# Side-chain swaps in a minibinder against a DUF6129 protein

A phenylalanine sits on a loop of the target, a DUF6129 domain-containing protein from Pseudomonadota, and a 72-residue minibinder starts out with nonpolar side chains gathered around it. All structures and binding outcomes here are computed predictions, not measurements.

Target sequence: MISPERIAEVAAVVVAAGLSEETLARLRTDFADLHFTYCSDDDVGEREPAYAIPGCNIYLIDGSGHCLAFTNDPEVATGLVLAAVDDEI

Starting binder: QSERERIEEFANDLYKSLKKQGYSIEEIKRIMLEEAERRGIRDISFFKLMMIIIFSYYDPVSLREMREFFRQ

A model of the two together, with the target as the first chain:
């Protein structure tokens, strides 16, 4: 379960520090119970993001079961995908 | 079931099968891409994204390492 408040906290870090490996390392330290993936939004495609900021869409991953999959349900979410928009971070 | 959902299922199942067979992380990366190409997966970018997500969760392979691998 990832609350909307927690997603917003992650987004604030990204707004302040930008998307980078350093920011991901910080996020993994500060939100140790969550999994983080960084990618291009072009690779995610048509999915509606769970949260959006300038330059970054955020999506949910369900890693609680036997398969990793994108989800729209925050109750089963265990990780976030931070997807760069327009490749200009 | 959408194309993207089929890719998710395929990528997860393939990864688990290869891990069960005892392949190394480097072998799994190569075999997964080869198998996706052989199967004619059109949305290869999404398949590669699923590989990044899977390895990020289960193996200590850095995002940088995966991006370099795909660049070849």

Binder helix 1 follows the target loop from H66 to that phenylalanine, F70. Helix 3 covers target I61, L68 and F70, and helix 4 lies by target E21 and Y38. The starting binder is the first running best, and a swap carries forward only if it improves the prediction.

## N12R

Binder N12, in helix 1, rests against target C67 and L68 and hydrogen-bonds to the L68 backbone. Flagging N12R: predicted to be far looser than the running best. Arginine keeps only the C67 contact, and binder Y58 also leaves target L68. New polar contacts elsewhere apparently cannot make up for the lost hold on this loop.

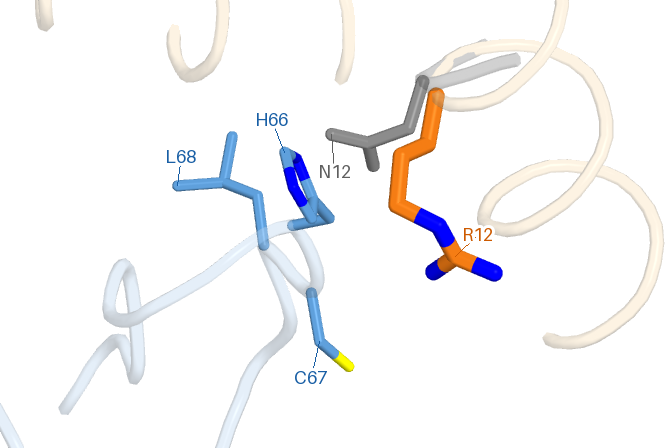
N12R near target H66, C67 and L68, with the old side chain gray, the new one orange and target residues blue. Here and below, any dashes link polar atoms that lie close in one sampled model; only those that persist from model to model count as bonds in the text.

## L63Y

Binder L63, in helix 4, touches target E21 and Y38. Following L63Y, the modelled complex is more stable, and the swap is kept. Tyrosine lies against target Y38 and C39 and hydrogen-bonds to D43 and the S40 backbone. The gain may come from reaching farther along this strand.

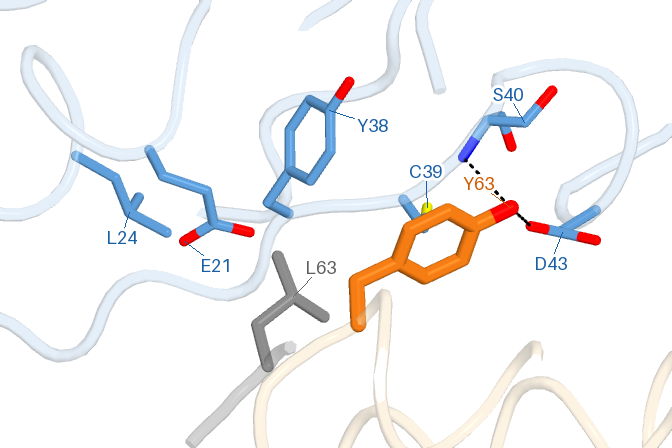
L63Y among target E21, Y38, C39, S40 and D43.

## R64K

Binder R64 has no lasting target contact in the running best. With R64K, the complex is expected to be about as stable as before. Lysine keeps the charge and likewise finds no partner, so R64 stays.

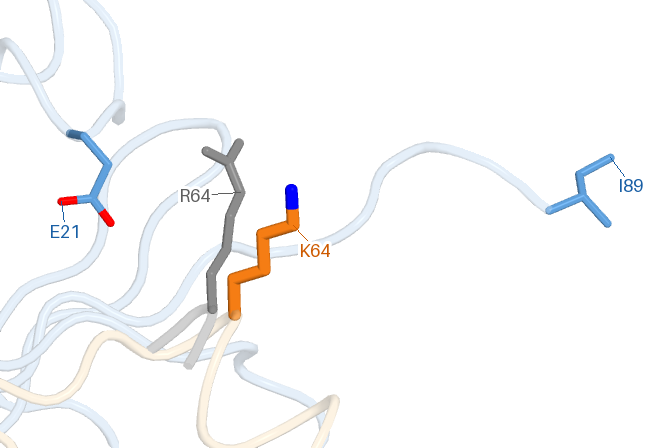
R64K with target E21 and I89.

## Y63F

Binder Y63 touches target Y38 and C39 and bonds to S40 and D43. Flagging Y63F, which removes the hydroxyl: predicted to be looser than the running best. The ring falls back to target E21 and Y38, as leucine did. The hydroxyl plausibly helps hold the ring where it can reach C39.

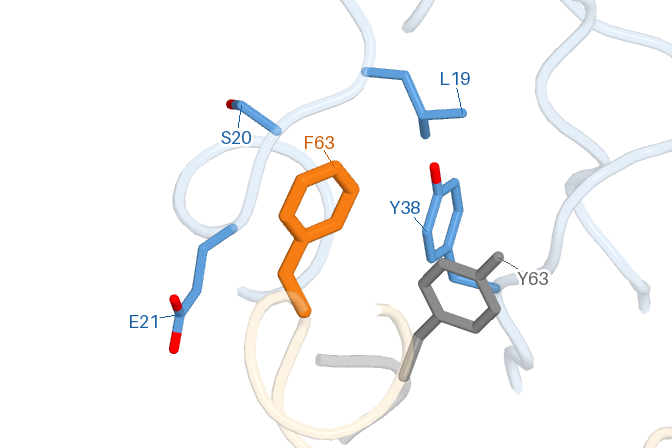
Y63F near target E21 and Y38, with the old binder laid onto the new pose.

## S56Q

Binder S56, in helix 3, hydrogen-bonds to target T37 and the F36 backbone. Following S56Q, the computed complex is more stable, making this variant the running best. Glutamine still touches target T37 but bonds to R28 and the Y38 backbone. Its longer side chain likely brings the amide to partners that serine cannot reach.

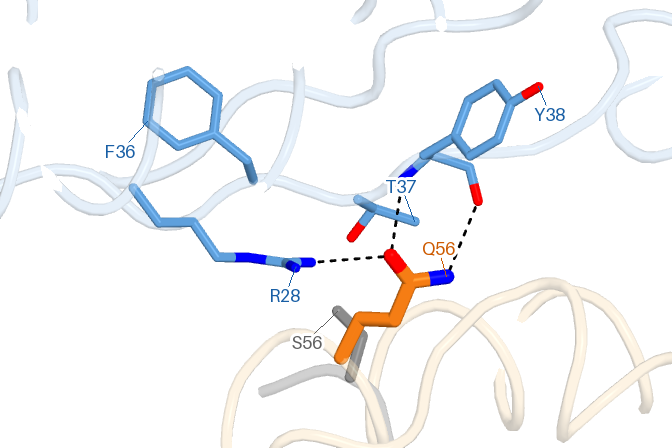
S56Q beside target R28, F36, T37 and Y38.

## S45R

Binder S45 makes no consistent contact with the target. Assuming the binder acquires S45R, predicted stability stays about the same. Arginine adds a hydrogen bond to the target D42 backbone, perhaps offset by the cost of ordering a flexible side chain.

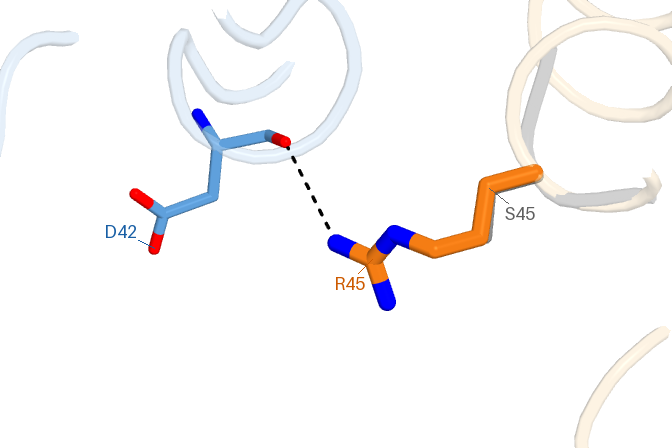
S45R beside target D42.

## K16N

Binder K16, in helix 1, hydrogen-bonds to the target H66 backbone. Flagging K16N: probably indistinguishable from the running best in predicted binding. Asparagine makes the same bond, which suggests that the positive charge is dispensable.

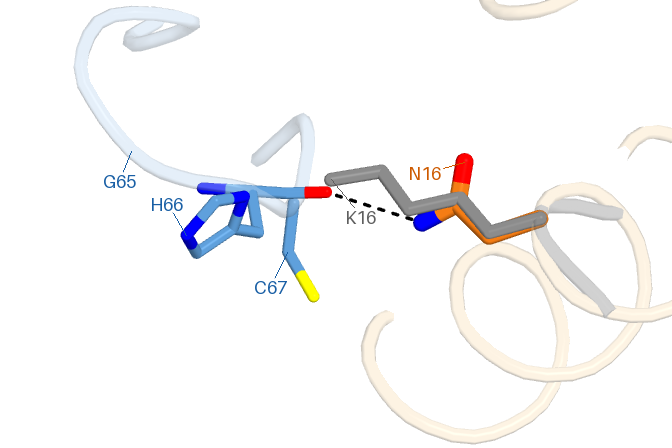
K16N by target G65, H66 and C67.

## Y63M

Binder Y63 now lies against target Y38, C39 and D43, with its bonds to S40 and D43 intact. Following Y63M, the modelled complex is about equally stable, so tyrosine stays. Methionine gives up both bonds but still spans target Y38 and C39. That packing may matter more than the bonds themselves, although new contacts from binder Q56 and P60 could also compensate.

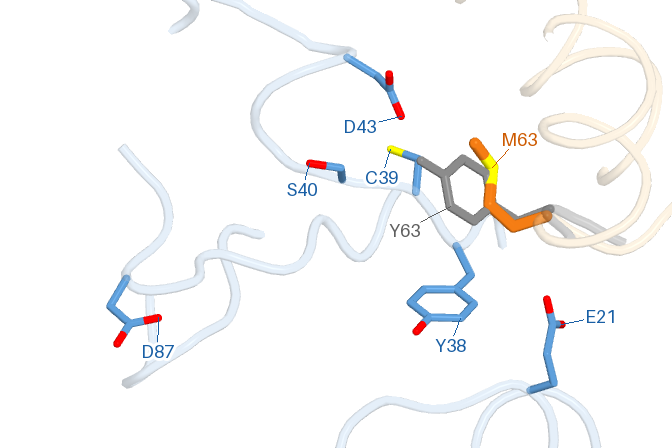
Y63M among target E21, Y38, C39, S40 and D43.

## Q56N

Binder Q56 touches target T37 and bonds to R28 and the Y38 backbone. With Q56N, one methylene shorter, the complex is expected to be much less stable. Asparagine retains R28 and T37 but misses Y38, pointing to that backbone bond as glutamine's likely contribution.

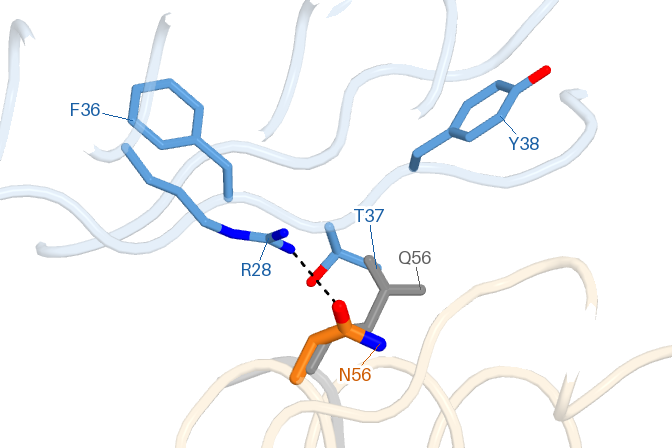
Q56N beside target R28, T37 and Y38.

## I53K

Binder I53, in helix 3, nestles among target I61, F70 and V81. Flagging I53K: predicted to be far looser than the running best. The binder can no longer be placed reliably, so there are no new contacts to read. Burying a charge among these nonpolar side chains is probably too costly.

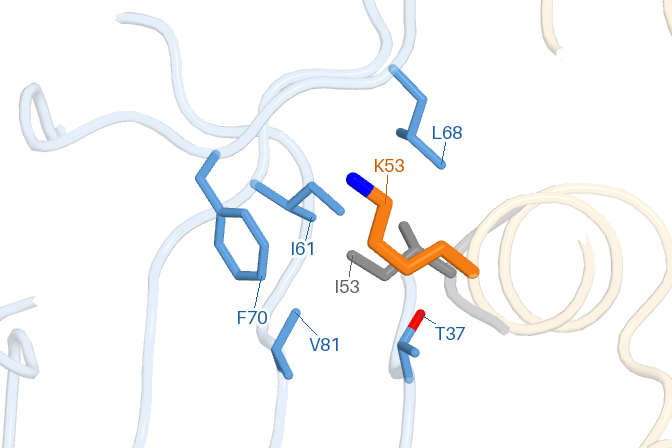
I53K with target I61, L68, F70 and V81.

## L49R

Binder L49, a helical turn away, touches target D43, V44 and F70. Following L49R, the computed complex is much less stable. Arginine retains only D43, while binder F46 loses target F70 and binder I53 loses target I61. Despite the nearby acid, the long charged side chain seems to disrupt the hydrophobic cluster.

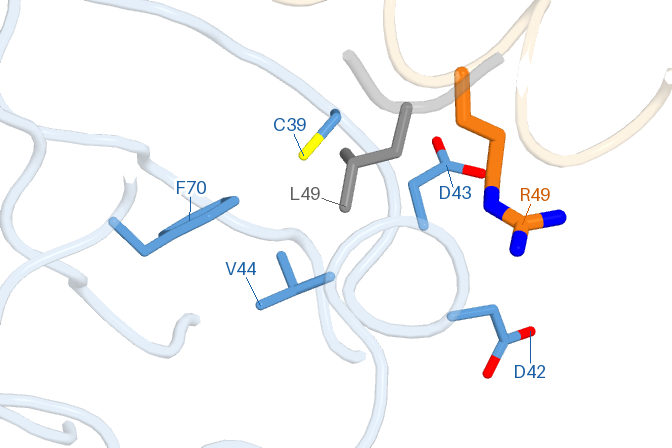
L49R near target D43, V44 and F70.

## K16H

Binder K16 meets the target only through its bond to the H66 backbone. Assuming the binder acquires K16H, the complex is predicted to be about as stable as before. Histidine keeps the bond and also leans on H66, to no evident benefit. This position appears to accept varied polar side chains.

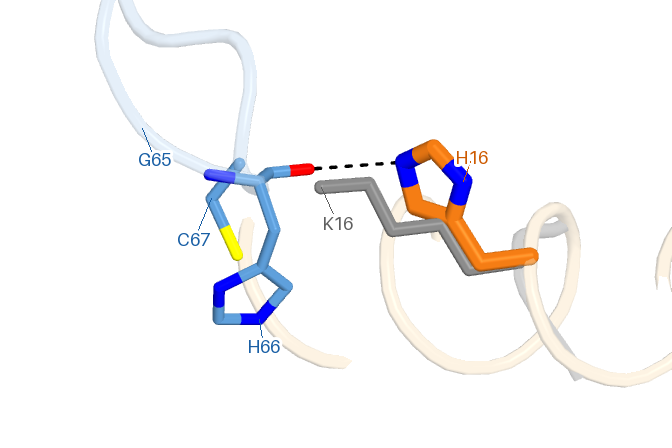
K16H by target G65, H66 and C67.

## N12S

Binder N12 still touches target C67 and L68 and bonds to the L68 backbone. Flagging N12S: predicted to be tighter than the running best, which this variant replaces. Serine preserves the bond and the C67 contact, and binder M50 now reaches target L68. A smaller side chain may let the surfaces settle together while keeping the bond that arginine loses.

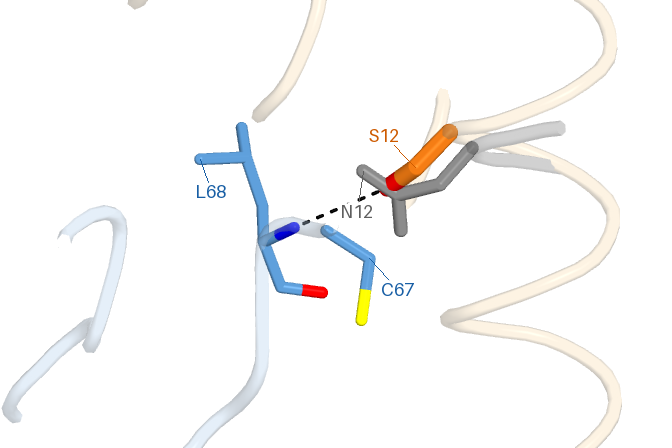
N12S against target C67 and L68.

## Y63S

Binder Y63 covers target Y38, C39, S40 and D43, bonding to the last two. Following Y63S, the modelled complex is less stable. Serine touches target Y38 and bonds to its backbone, while its own backbone bonds to target E21. It is probably too short to replace the packing on C39 and beyond.

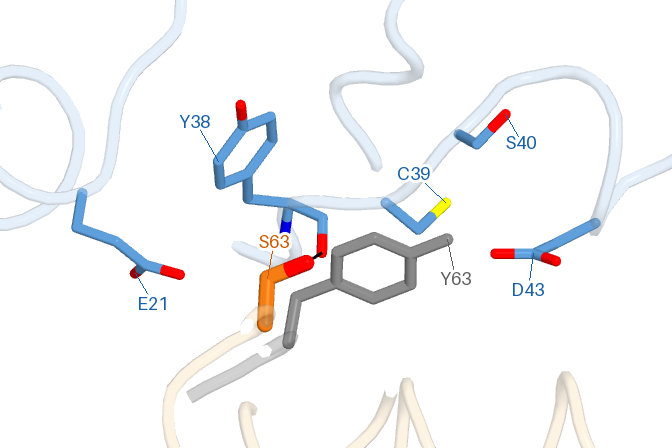
Y63S among target E21, Y38, C39, S40 and D43.

## Y63K

The same binder tyrosine stretches from target Y38 to the acidic D43. With Y63K, the complex is expected to be far less stable. Lysine forms no salt bridge with D43 and only grazes target E21. Its charged tip likely prefers water, leaving the strand uncovered.

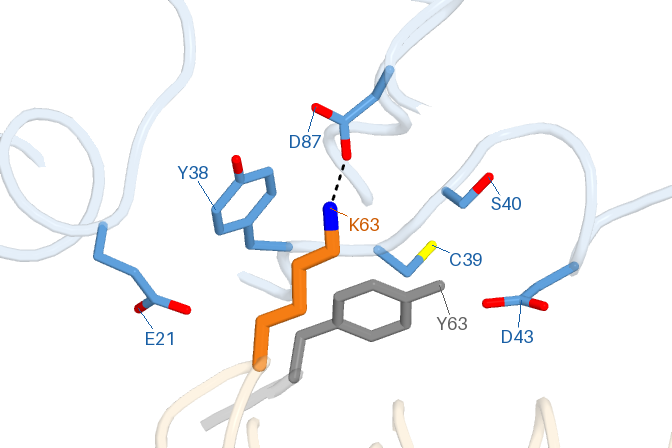
Y63K with target E21, Y38, C39 and D43.

## F46Y

Binder F46, in helix 3, rests on target F70. Flagging F46Y: predicted to be looser than the running best. The ring contact survives, but binder E8 loses its bond to the F70 backbone, and binder R4 comes near the like-charged target R47. Accommodating the hydroxyl may nudge helix 1 out of place.

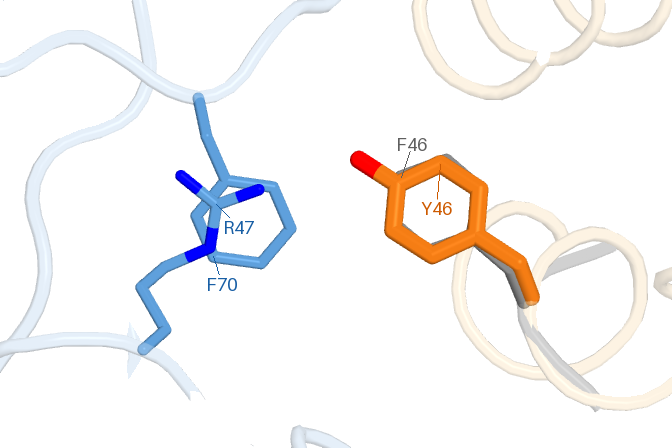
F46Y near target R47 and F70.

## M50R

Binder M50, also in helix 3, bridges target L68 and F70. Following M50R, the computed complex is much less stable. Arginine touches L68 and bonds to its backbone, but binder positions 8, 46 and 50 all lose their hold on target F70. The new bond apparently cannot pay for disturbing that ring's surroundings.

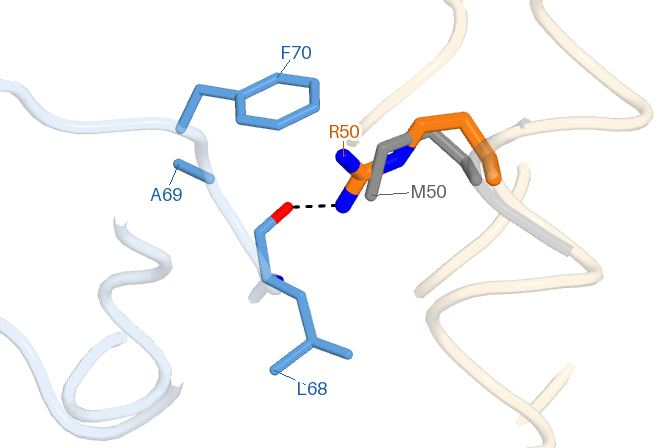
M50R against target L68, A69 and F70.

## R4V

Binder R4, early in helix 1, only brushes target V44. Assuming the binder acquires R4V, predicted stability is essentially unchanged. Valine makes a similarly faint contact with target R47, suggesting that this position contributes little.

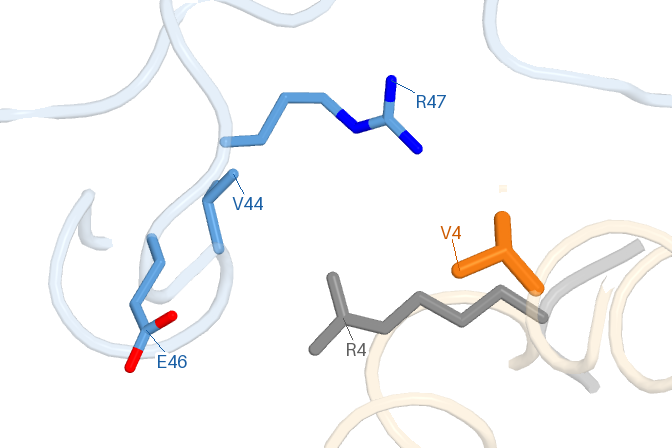
R4V near target V44, E46 and R47.

## P60E

Binder P60, in the loop before helix 4, has no regular target partner. Flagging P60E: probably indistinguishable from the running best in modelled binding, so proline stays. Glutamate lies against target R28, but binder Q56 loses its bond to R28, binder Y63 its bond to target S40, and binder L49 its contact with target V44. These changes may cancel, or each may be minor.

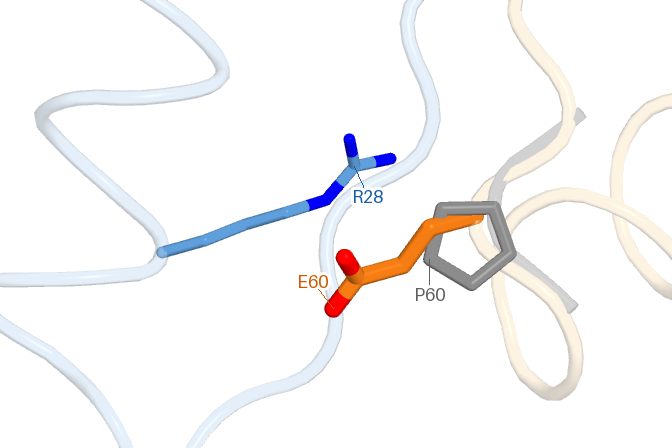
P60E beside target R28.

## The final design: N12S, S56Q and L63Y

The overall best carries these three swaps. It is predicted to bind far better than the start, with a confidently modelled interface.

Final binder: QSERERIEEFASDLYKSLKKQGYSIEEIKRIMLEEAERRGIRDISFFKLMMIIIFQYYDPVSYREMREFFRQ

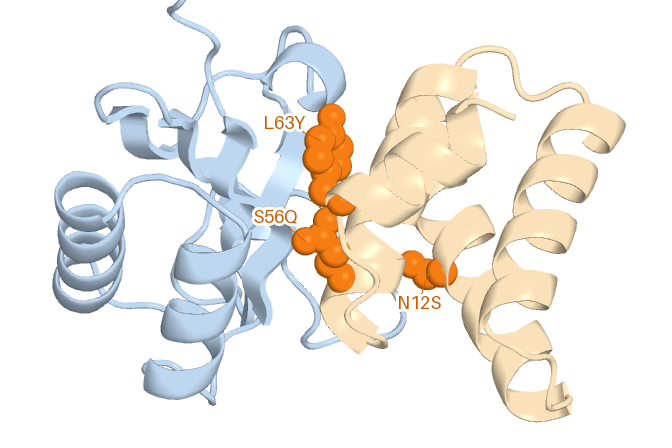
The whole final complex, with the target pale blue, the binder pale orange and the side chains changed by N12S, S56Q and L63Y as orange spheres.

## What this target wants

The predictions favor a nonpolar face on binder helix 3, with F46, L49, M50 and I53 surrounding target F70 and extending to I61, L68 and V81. Around that core, they favor polar side chains sized to meet the target's backbone. At binder position 12, a small serine bonds to target L68, and at position 56, glutamine reaches target Y38. Binder position 63 does best with a long, uncharged side chain spanning target Y38 and C39, either tyrosine or methionine.

The swaps tried at binder positions 4, 16, 45, 60 and 64 barely alter predicted binding, even when they add a contact. The predictions argue most strongly against positive charge at binder positions 12, 49, 50, 53 and 63, and against a shortened amide at 56. They also disfavor an added hydroxyl at 46 and side chains at 63 that miss target C39.